The target was the damage-inducible protein DinB from Bacillales: MRDLFTYNWQVRDEWFNWCAEQPLEELTRQRDGGVGSILQTLLHIIDVEVSWIRAVMGKPDVPINSSEYYTLKEIRTLSQQLRPEIISYFDDDFFMEEKKKVYASWLDESFDKKDVIAHAIVHEVHHIGQLSVWARQLNQLPVSANYIGRNL

The starting binder was a nanobody (VHH): QVQLQESGGGLVQAGGSLRLSCAASGQTSDIVSMGWFRQAPGKEREFVALITLRVGVTYYADSVQGRFTISRDNAETTVYLQMNSLKPEDTAVYYCAARPRRSIDGPRRPTYWGQGTQVTVSS

Computed backbone of the complex, before any changes:
Amino acid sequence: MRDLFTYNWQVRDEWFNWCAEQPLEELTRQRDGGVGSILQTLLHIIDVEVSWIRAVMGKPDVPINSSEYYTLKEIRTLSQQLRPEIISYFDDDFFMEEKKKVYASWLDESFDKKDVIAHAIVHEVHHIGQLSVWARQLNQLPVSANYIGRNL
Amino acid sequence: QVQLQESGGGLVQAGGSLRLSCAASGQTSDIVSMGWFRQAPGKEREFVALITLRVGVTYYADSVQGRFTISRDNAETTVYLQMNSLKPEDTAVYYCAARPRRSIDGPRRPTYWGQGTQVTVSS
């Protein structure tokens, strides 16, 4: 499961590079089928990942001032700043005890740890698929989603 | 919309105690947790404590663990922060926060903030 987080981060970084070549108005345009814009979708991916990983560790979700505006640079910086925290939680016990309950304070509910970890992984993959559709609608080549052939 | 009103701040000597209150009003049925953040001059706002409203699970920042206690009224419109063994480094503006429920796959919804109440701990 650790390698799936590495895969997601490699693909996410390639999408950040892709975004750097696009006009700002295309990155902020509200679109059908996702979480608003390309930038909002990337921020949402990061927010969901860190919130669930923190929940596994018995911590509240990351506090958000939703009135803050996030540029591509700010979102990219946020992603890089949160990865050391997430990696610091990855030990042998983190991926074990699959039936342990994880409490999500923002939902006031508990879930199996296995399902939480899987959700954090596949949630990003789902939203990356939406970016791929939007890239093709812009007549651009999407970032490759291949897992096979990556050096993980 | 939800409005939050803090009270209970003030000046206290080191080692002393204060109790903060935050009353929520408006459309509170969608709020799942309430808590406290603080901001010292020239510093970023930092997490202090949080309590979930249905189950009552509590969270604390490491710097206040064992000294501060968050609680709620059974009517669930008010939360309290009991601050004991206060230190000069606890001096800050304390903000009440209320967080709406977010769906598993939904975007984060805006946090509601109070106006803040000043806590000053003198040496």
């Amino acid at each position: 499961m650790r390698d799936l987080f590495t895969y997601n981060w490699q693909v996410r970084d390639e999408w950040f590079n892709w975004c750097a070549e696009q006009p700002l108005e295309e990155l902020t345009r509200q679109r059908d089928g996702g979480v608003g814009s390309i930038l909002q979708t990337l921020l949402h991916i990061i927010d969901v990942e860190v919130s669930w990983i923190r929940a596994v560790m018995g911590k509240p979700d990351v506090p958000i001032n939703s009135s803050e505006y996030y540029t591509l640079k700010e979102i990219r910086t946020l992603s890089q700043q949160l990865r050391p925290e997430i990696i610091s939680y990855f030990d042998d016990d983190f991926f074990m005890e699959e039936k342990k309950k994880v409490y999500a304070s923002w939902l006031d509910e508990s879930f199996d740890k296995k399902d939480v970890i899987a959700h954090a992984i596949v949630h990003e993959v789902h939203h990356i698929g939406q970016l791929s559709v939007w890239a093709r609608q812009l007549n651009q080549l999407p970032v490759s989603a291949n897992y096979i052939g990556r050096n993980l | 919309q939800v409005q939050l009103q803090e009270s209970g701040g003030g000046l206290v000597q080191a080692g002393g105690s204060l109790r903060l209150s935050c009353a929520a009003s408006g459309q509170t049925s969608d709020i799942v947790s309430m808590g406290w953040f603080r901001q010292a001059p020239g510093k970023e706002r930092e997490f202090v404590a949080l309590i979930t409203l249905r189950v009552g699970v509590t969270y604390y920042a490491d710097s206040v663990q064992g000294r501060f206690t968050i609680s709620r009224d059974n009517a669930e419109t008010t939360v309290y922060l009991q601050m004991n063994s206060l230190k000069p480094e606890d001096t800050a503006v304390y903000y009440c926060a209320a967080r709406p429920r977010r769906s598993i796959d939904g975007p984060r919804r805006p946090t509601y903030w109070g106006q803040g109440t000043q806590v000053t701990v003198s040496s």

The site combined helical target residues, including H44, D47, S51, W52 and H119, with two largely loop stretches, G58 to I64 and Y103 to F111. The nanobody's CDR3 brought arginines to the target's acidic D47, D61 and E109, while CDR2 met target Y103 and D108, and the framework lay against target P60 and P63.

Numbering is sequential along each chain and follows no antibody scheme. All structures were predicted and all binding outcomes inferred from them; nothing was measured.

## Step 1: R101→I and S103→M

The bottom line on R101→I with S103→M was poorer predicted binding. In CDR3, R101 had hydrogen-bonded to the backbone of target L107 and paired with target E109, whereas S103 only grazed that leucine. The variant could not be placed reliably, and neither replacement could be blamed alone.

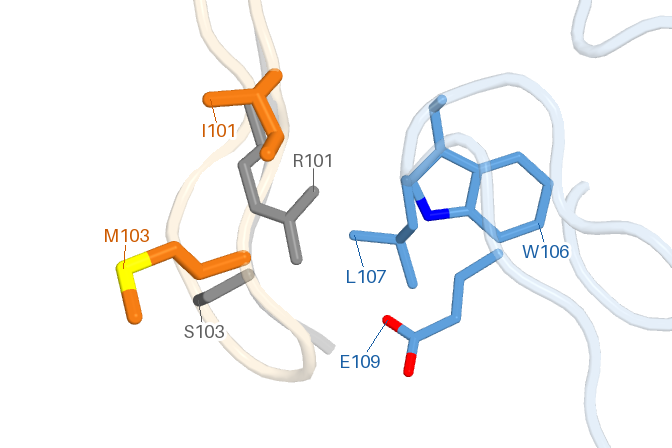
R101→I and S103→M, with old side chains in gray, new ones in orange, and target W106, L107 and E109 in blue. These views use one predicted model apiece and draw its polar contacts as dashes; the discussion ignores those that don't recur across predictions.

## Step 2: D105→S

D105→S could be called a winner for predicted binding, and the variant became the current lead. The CDR3 aspartate had scarcely reached target H44, H119 and H123. Serine hydrogen-bonded to target H119 and, through its backbone, to target H44. The backbone of binder I104 gained bonds to target W52 and H119, although binder Y59 lost its contact with target G58. A small, neutral residue probably let the loop settle closer to the helices.

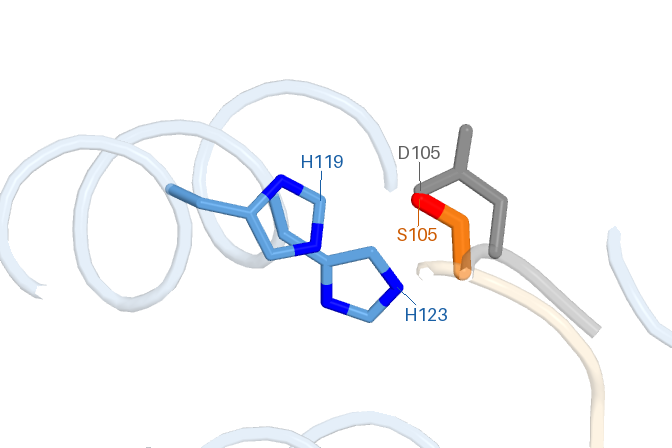
D105→S beside target H119 and H123.

## Step 3: R54→P

Given R54→P, the variant was expected to fall far short of the current lead in binding. This CDR2 arginine had held target D108 through packing, a salt bridge and a hydrogen bond to its backbone. Proline offers neither charge nor a hydrogen-bond donor and restricts the loop, which may explain why no reliable binding arrangement emerged.

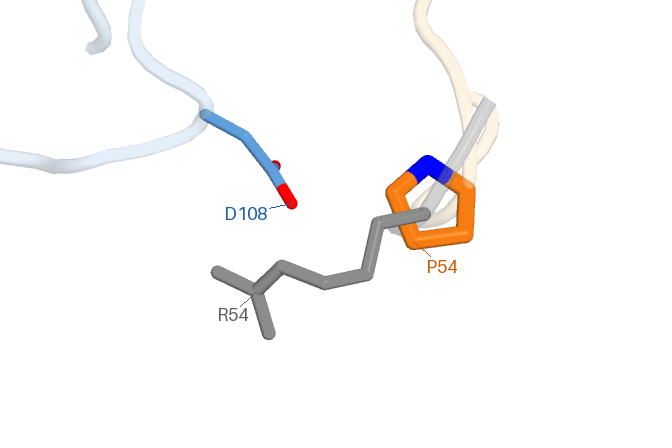
R54→P beside target D108.

## Step 4: R101→Y and P107→R

The net result of R101→Y with P107→R was improved predicted binding, and both were carried forward. Tyrosine still lay against target L107, giving up the arginine's hydrogen bond there and its salt bridge to target E109. Binder R107 packed against target V35, which proline had only brushed. Elsewhere, binder R102 gained a salt bridge to target D61, and binder I104 lost its hydrogen bond to target H119. The gain belonged to the pair, since neither was tried alone.

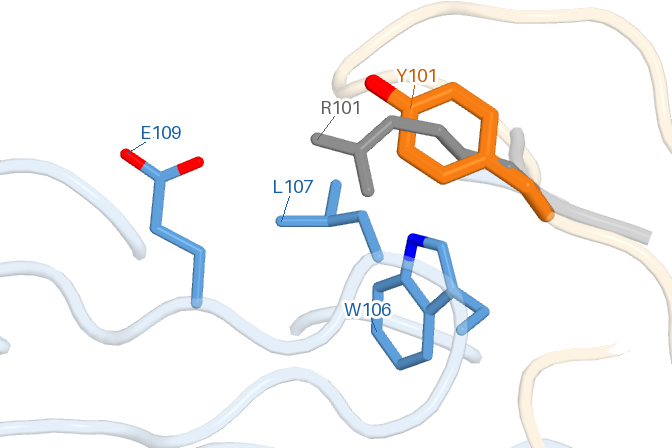
R101→Y with target W106, L107 and E109.

## Step 5: G106→P

G106→P counted as a heavy loser for predicted binding and gave no dependable model of the complex. The CDR3 glycine had made only glancing contact with target H44 and V48, so lost contacts hardly explained the result. The loop may have needed glycine's small size or backbone freedom.

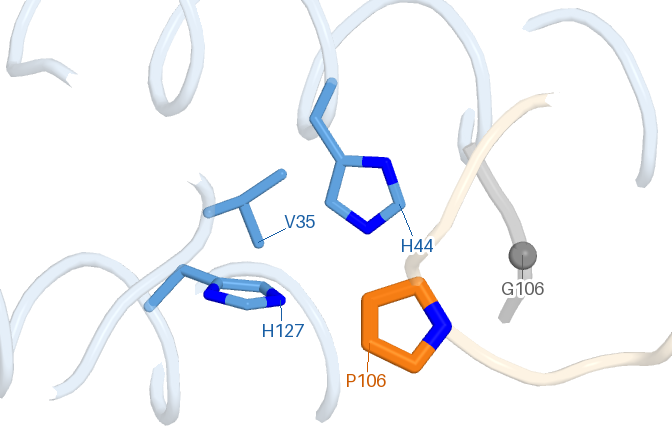
G106→P near target V35, H44 and H127.

## Step 6: L50→Y and R102→Y

With L50→Y and R102→Y, binding was expected to lag far behind that of the current lead. L50 in CDR2 had skimmed target P60 and S105, while R102 in CDR3 engaged target D47, S51, D61 and W106. Lost salt bridges or crowding by the new rings could have contributed, but the variant's placement was too uncertain to tell.

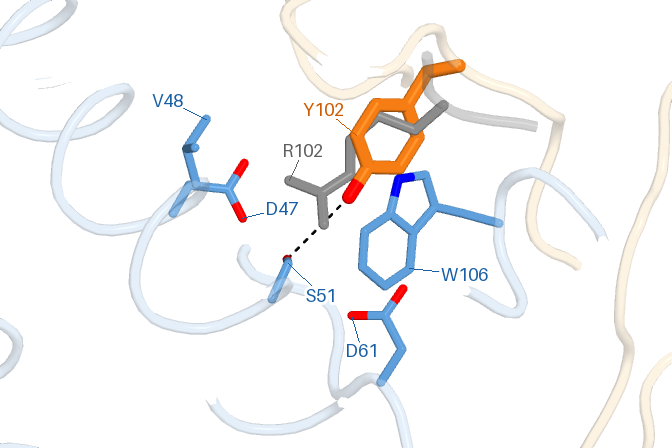
R102→Y among target D47, V48, S51, D61 and W106.

## Step 7: R99→M

The verdict on R99→M was improved predicted binding, and it joined the current lead. This CDR3 position exchanged a hydrogen bond to the backbone of target D61 for packing against target P63. Binder T111 and W113 also closed onto that proline, suggesting that methionine completed a largely nonpolar cradle for its ring.

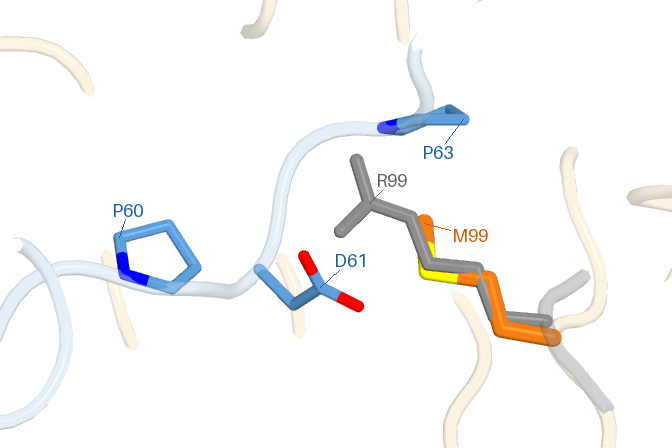
R99→M with target P60, D61 and P63.

## Step 8: R54→H and S103→I

R54→H with S103→I was a loser for predicted binding by a wide margin, leaving no trustworthy placement. Histidine, shorter and mostly neutral, was unlikely to preserve the salt bridge to target D108. Isoleucine added bulk where serine had just reached target W106 and L107, so either replacement might have been responsible.

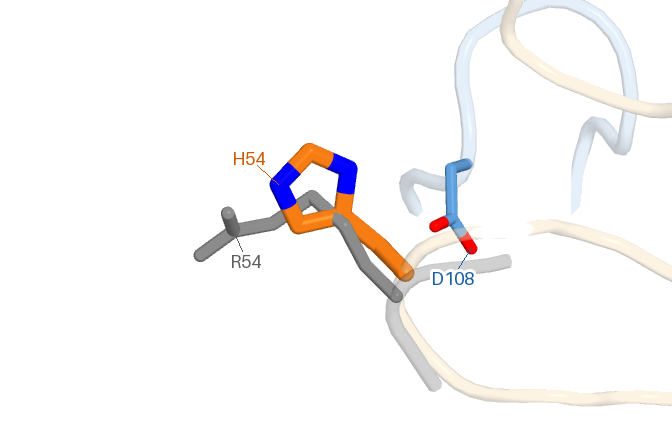
R54→H beside target D108.

## Step 9: S103→A

Given S103→A, the variant was expected to bind about as well as the current lead, which stayed unchanged. Alanine, like serine, touched target W106 and L107 only lightly, so the hydroxyl appeared dispensable.

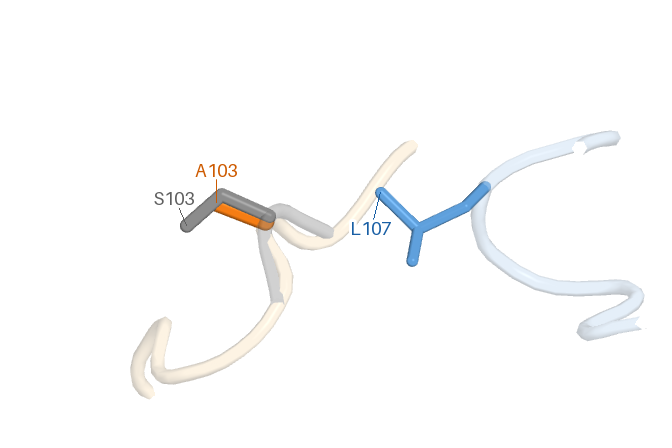
S103→A beside target L107.

## Step 10: V55→Y

The bottom line on V55→Y was poorer predicted binding. The CDR2 valine had sat at the fringe of target Y103 and D108, and tyrosine packed against the aspartate. This added contact did not explain the decline, though a large ring may have been awkward beside a charged group.

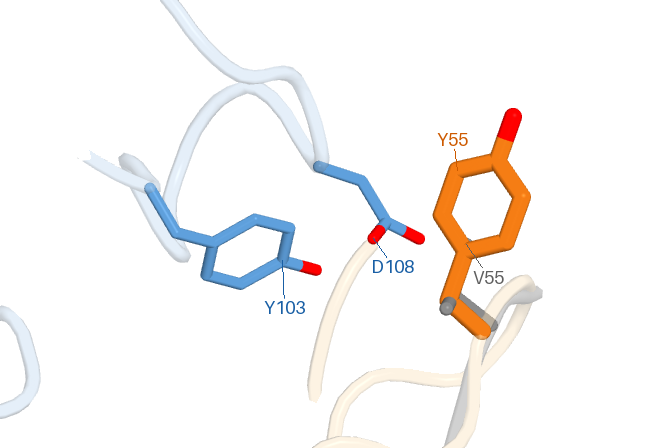
V55→Y with target Y103 and D108.

## Step 11: V55→G and P110→Q

V55→G with P110→Q could be called neutral for predicted binding, and neither was kept. Glycine retained a faint contact with target D108, while CDR3 position 110 had no persistent partner before or after. Neither original side chain seemed to contribute much.

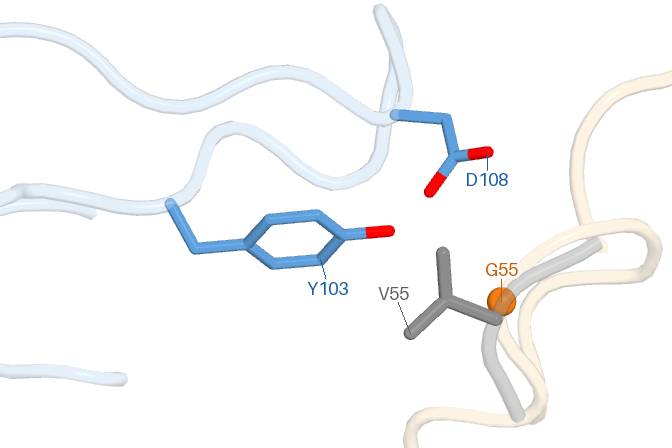
V55→G with target Y103 and D108.

## Step 12: R102→Y

Given R102→Y alone, the variant was expected to fall short of the current lead in binding. Tyrosine hydrogen-bonded to target S51 and D61 and still lay against target W106, but the salt bridge to D61 and the backbone pairing with W106 disappeared. Binder I104 gained packing against target L107, yet it and binder S105 lost their hydrogen bonds to the helices. Arginine thus seemed to help position the neighboring stretch of CDR3.

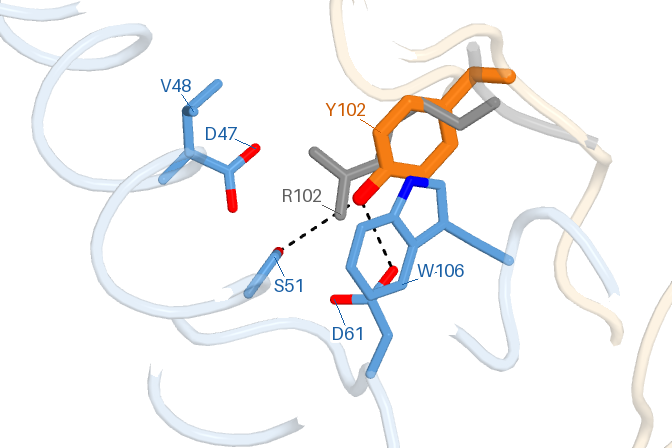
R102→Y among target D47, V48, S51, D61 and W106.

## Step 13: S103→G and R107→D

The net result of S103→G with R107→D was far poorer predicted binding. Glycine kept serine's marginal contacts, but aspartate gave up the packing against target V35 and only grazed target H44. Target H119 lost its packing with binder I104 and its hydrogen bond to binder S105, while gaining a bond to the I104 backbone. Binder R102 also regained a salt bridge to target D47. Negative charge near an acidic site, or a loop loosened by glycine, may have outweighed those gains.

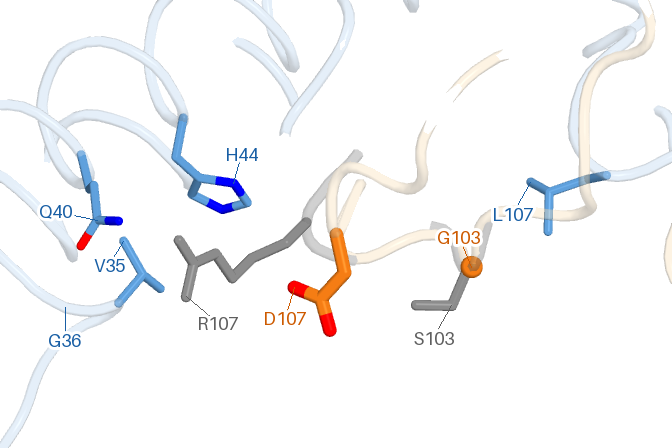
R107→D and S103→G with target V35, G36, Q40, H44 and L107.

## Step 14: Y101→L and R107→V

Y101→L with R107→V counted as a loser for predicted binding. The positions kept their respective partners, target L107 and V35, while binder R102 added a salt bridge to target D47 and binder I104 added packing against target L107. The contacts therefore left the decline unexplained.

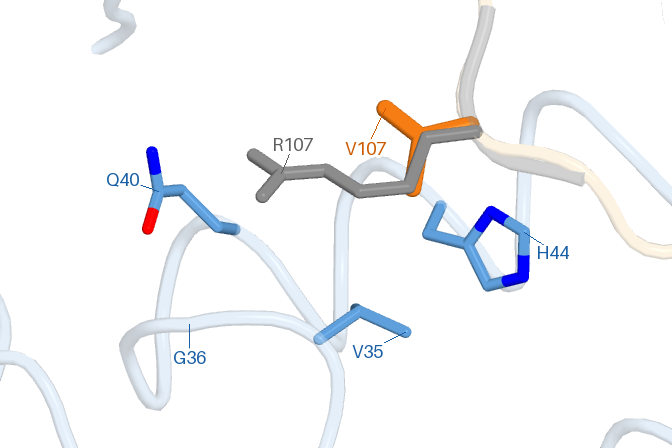
R107→V near target V35, G36, Q40 and H44.

## Step 15: Y101→W

With Y101→W, the variant was expected roughly to equal the current lead in binding, and tyrosine stayed. Both rings rested on target L107, and the larger one apparently added nothing.

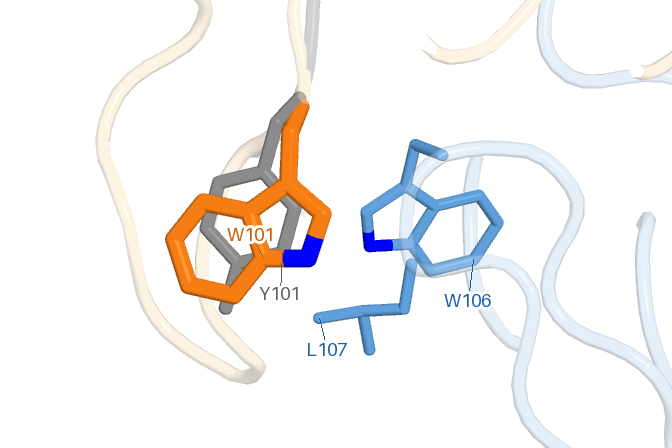
Y101→W beside target W106 and L107.

## Step 16: V32→T

The verdict on V32→T was essentially unchanged predicted binding, and it was not adopted. In CDR1, threonine preserved valine's packing against target W106 and added hydrogen bonds to the backbone of target S105 and W106. These may only have repaid the cost of removing water from the hydroxyl.

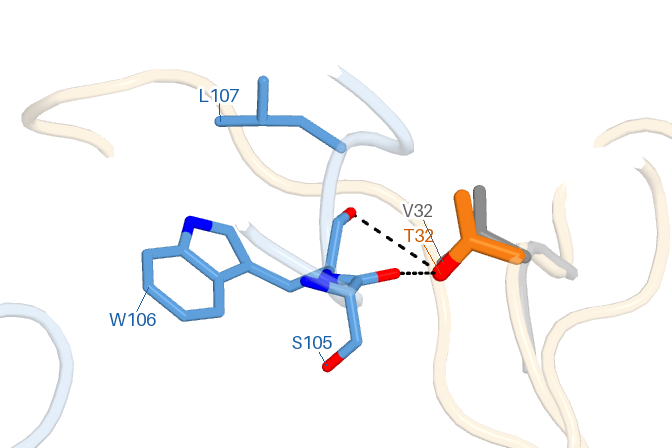
V32→T with target S105, W106 and L107.

## The resulting design

The best design came from step 7 and carried R99→M, R101→Y, D105→S and P107→R: QVQLQESGGGLVQAGGSLRLSCAASGQTSDIVSMGWFRQAPGKEREFVALITLRVGVTYYADSVQGRFTISRDNAETTVYLQMNSLKPEDTAVYYCAAMPYRSISGRRRPTYWGQGTQVTVSS

It was predicted to bind far better than the starting nanobody, although its interface was modelled with only moderate confidence.

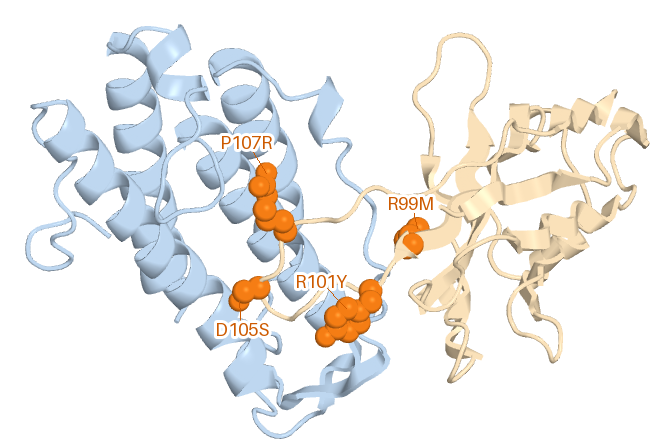
The final complex, with the target in pale blue, the binder in pale orange and side chains that differ from the start as orange spheres.

The predictions favored a binder that met the target's aspartates with arginines: R54 for target D108, R102 for target D61, and the untested R108 for target D47 and D61. Around these they favored packing, with methionine at binder position 99 against target P63, an aromatic ring at 101 against target L107, and arginine at 107 against target V35, though the last two gained only as a pair. Valine or threonine at binder position 32 suited target W106. Against the helices, they favored a small, neutral serine at binder position 105, flanked by the nonpolar I104 and flexible G106.

They disfavored proline at binder positions 54 and 106, tyrosine at 55 and 102, and, less certainly, an acid at 107 or bulk at 103, which were tried only alongside other replacements.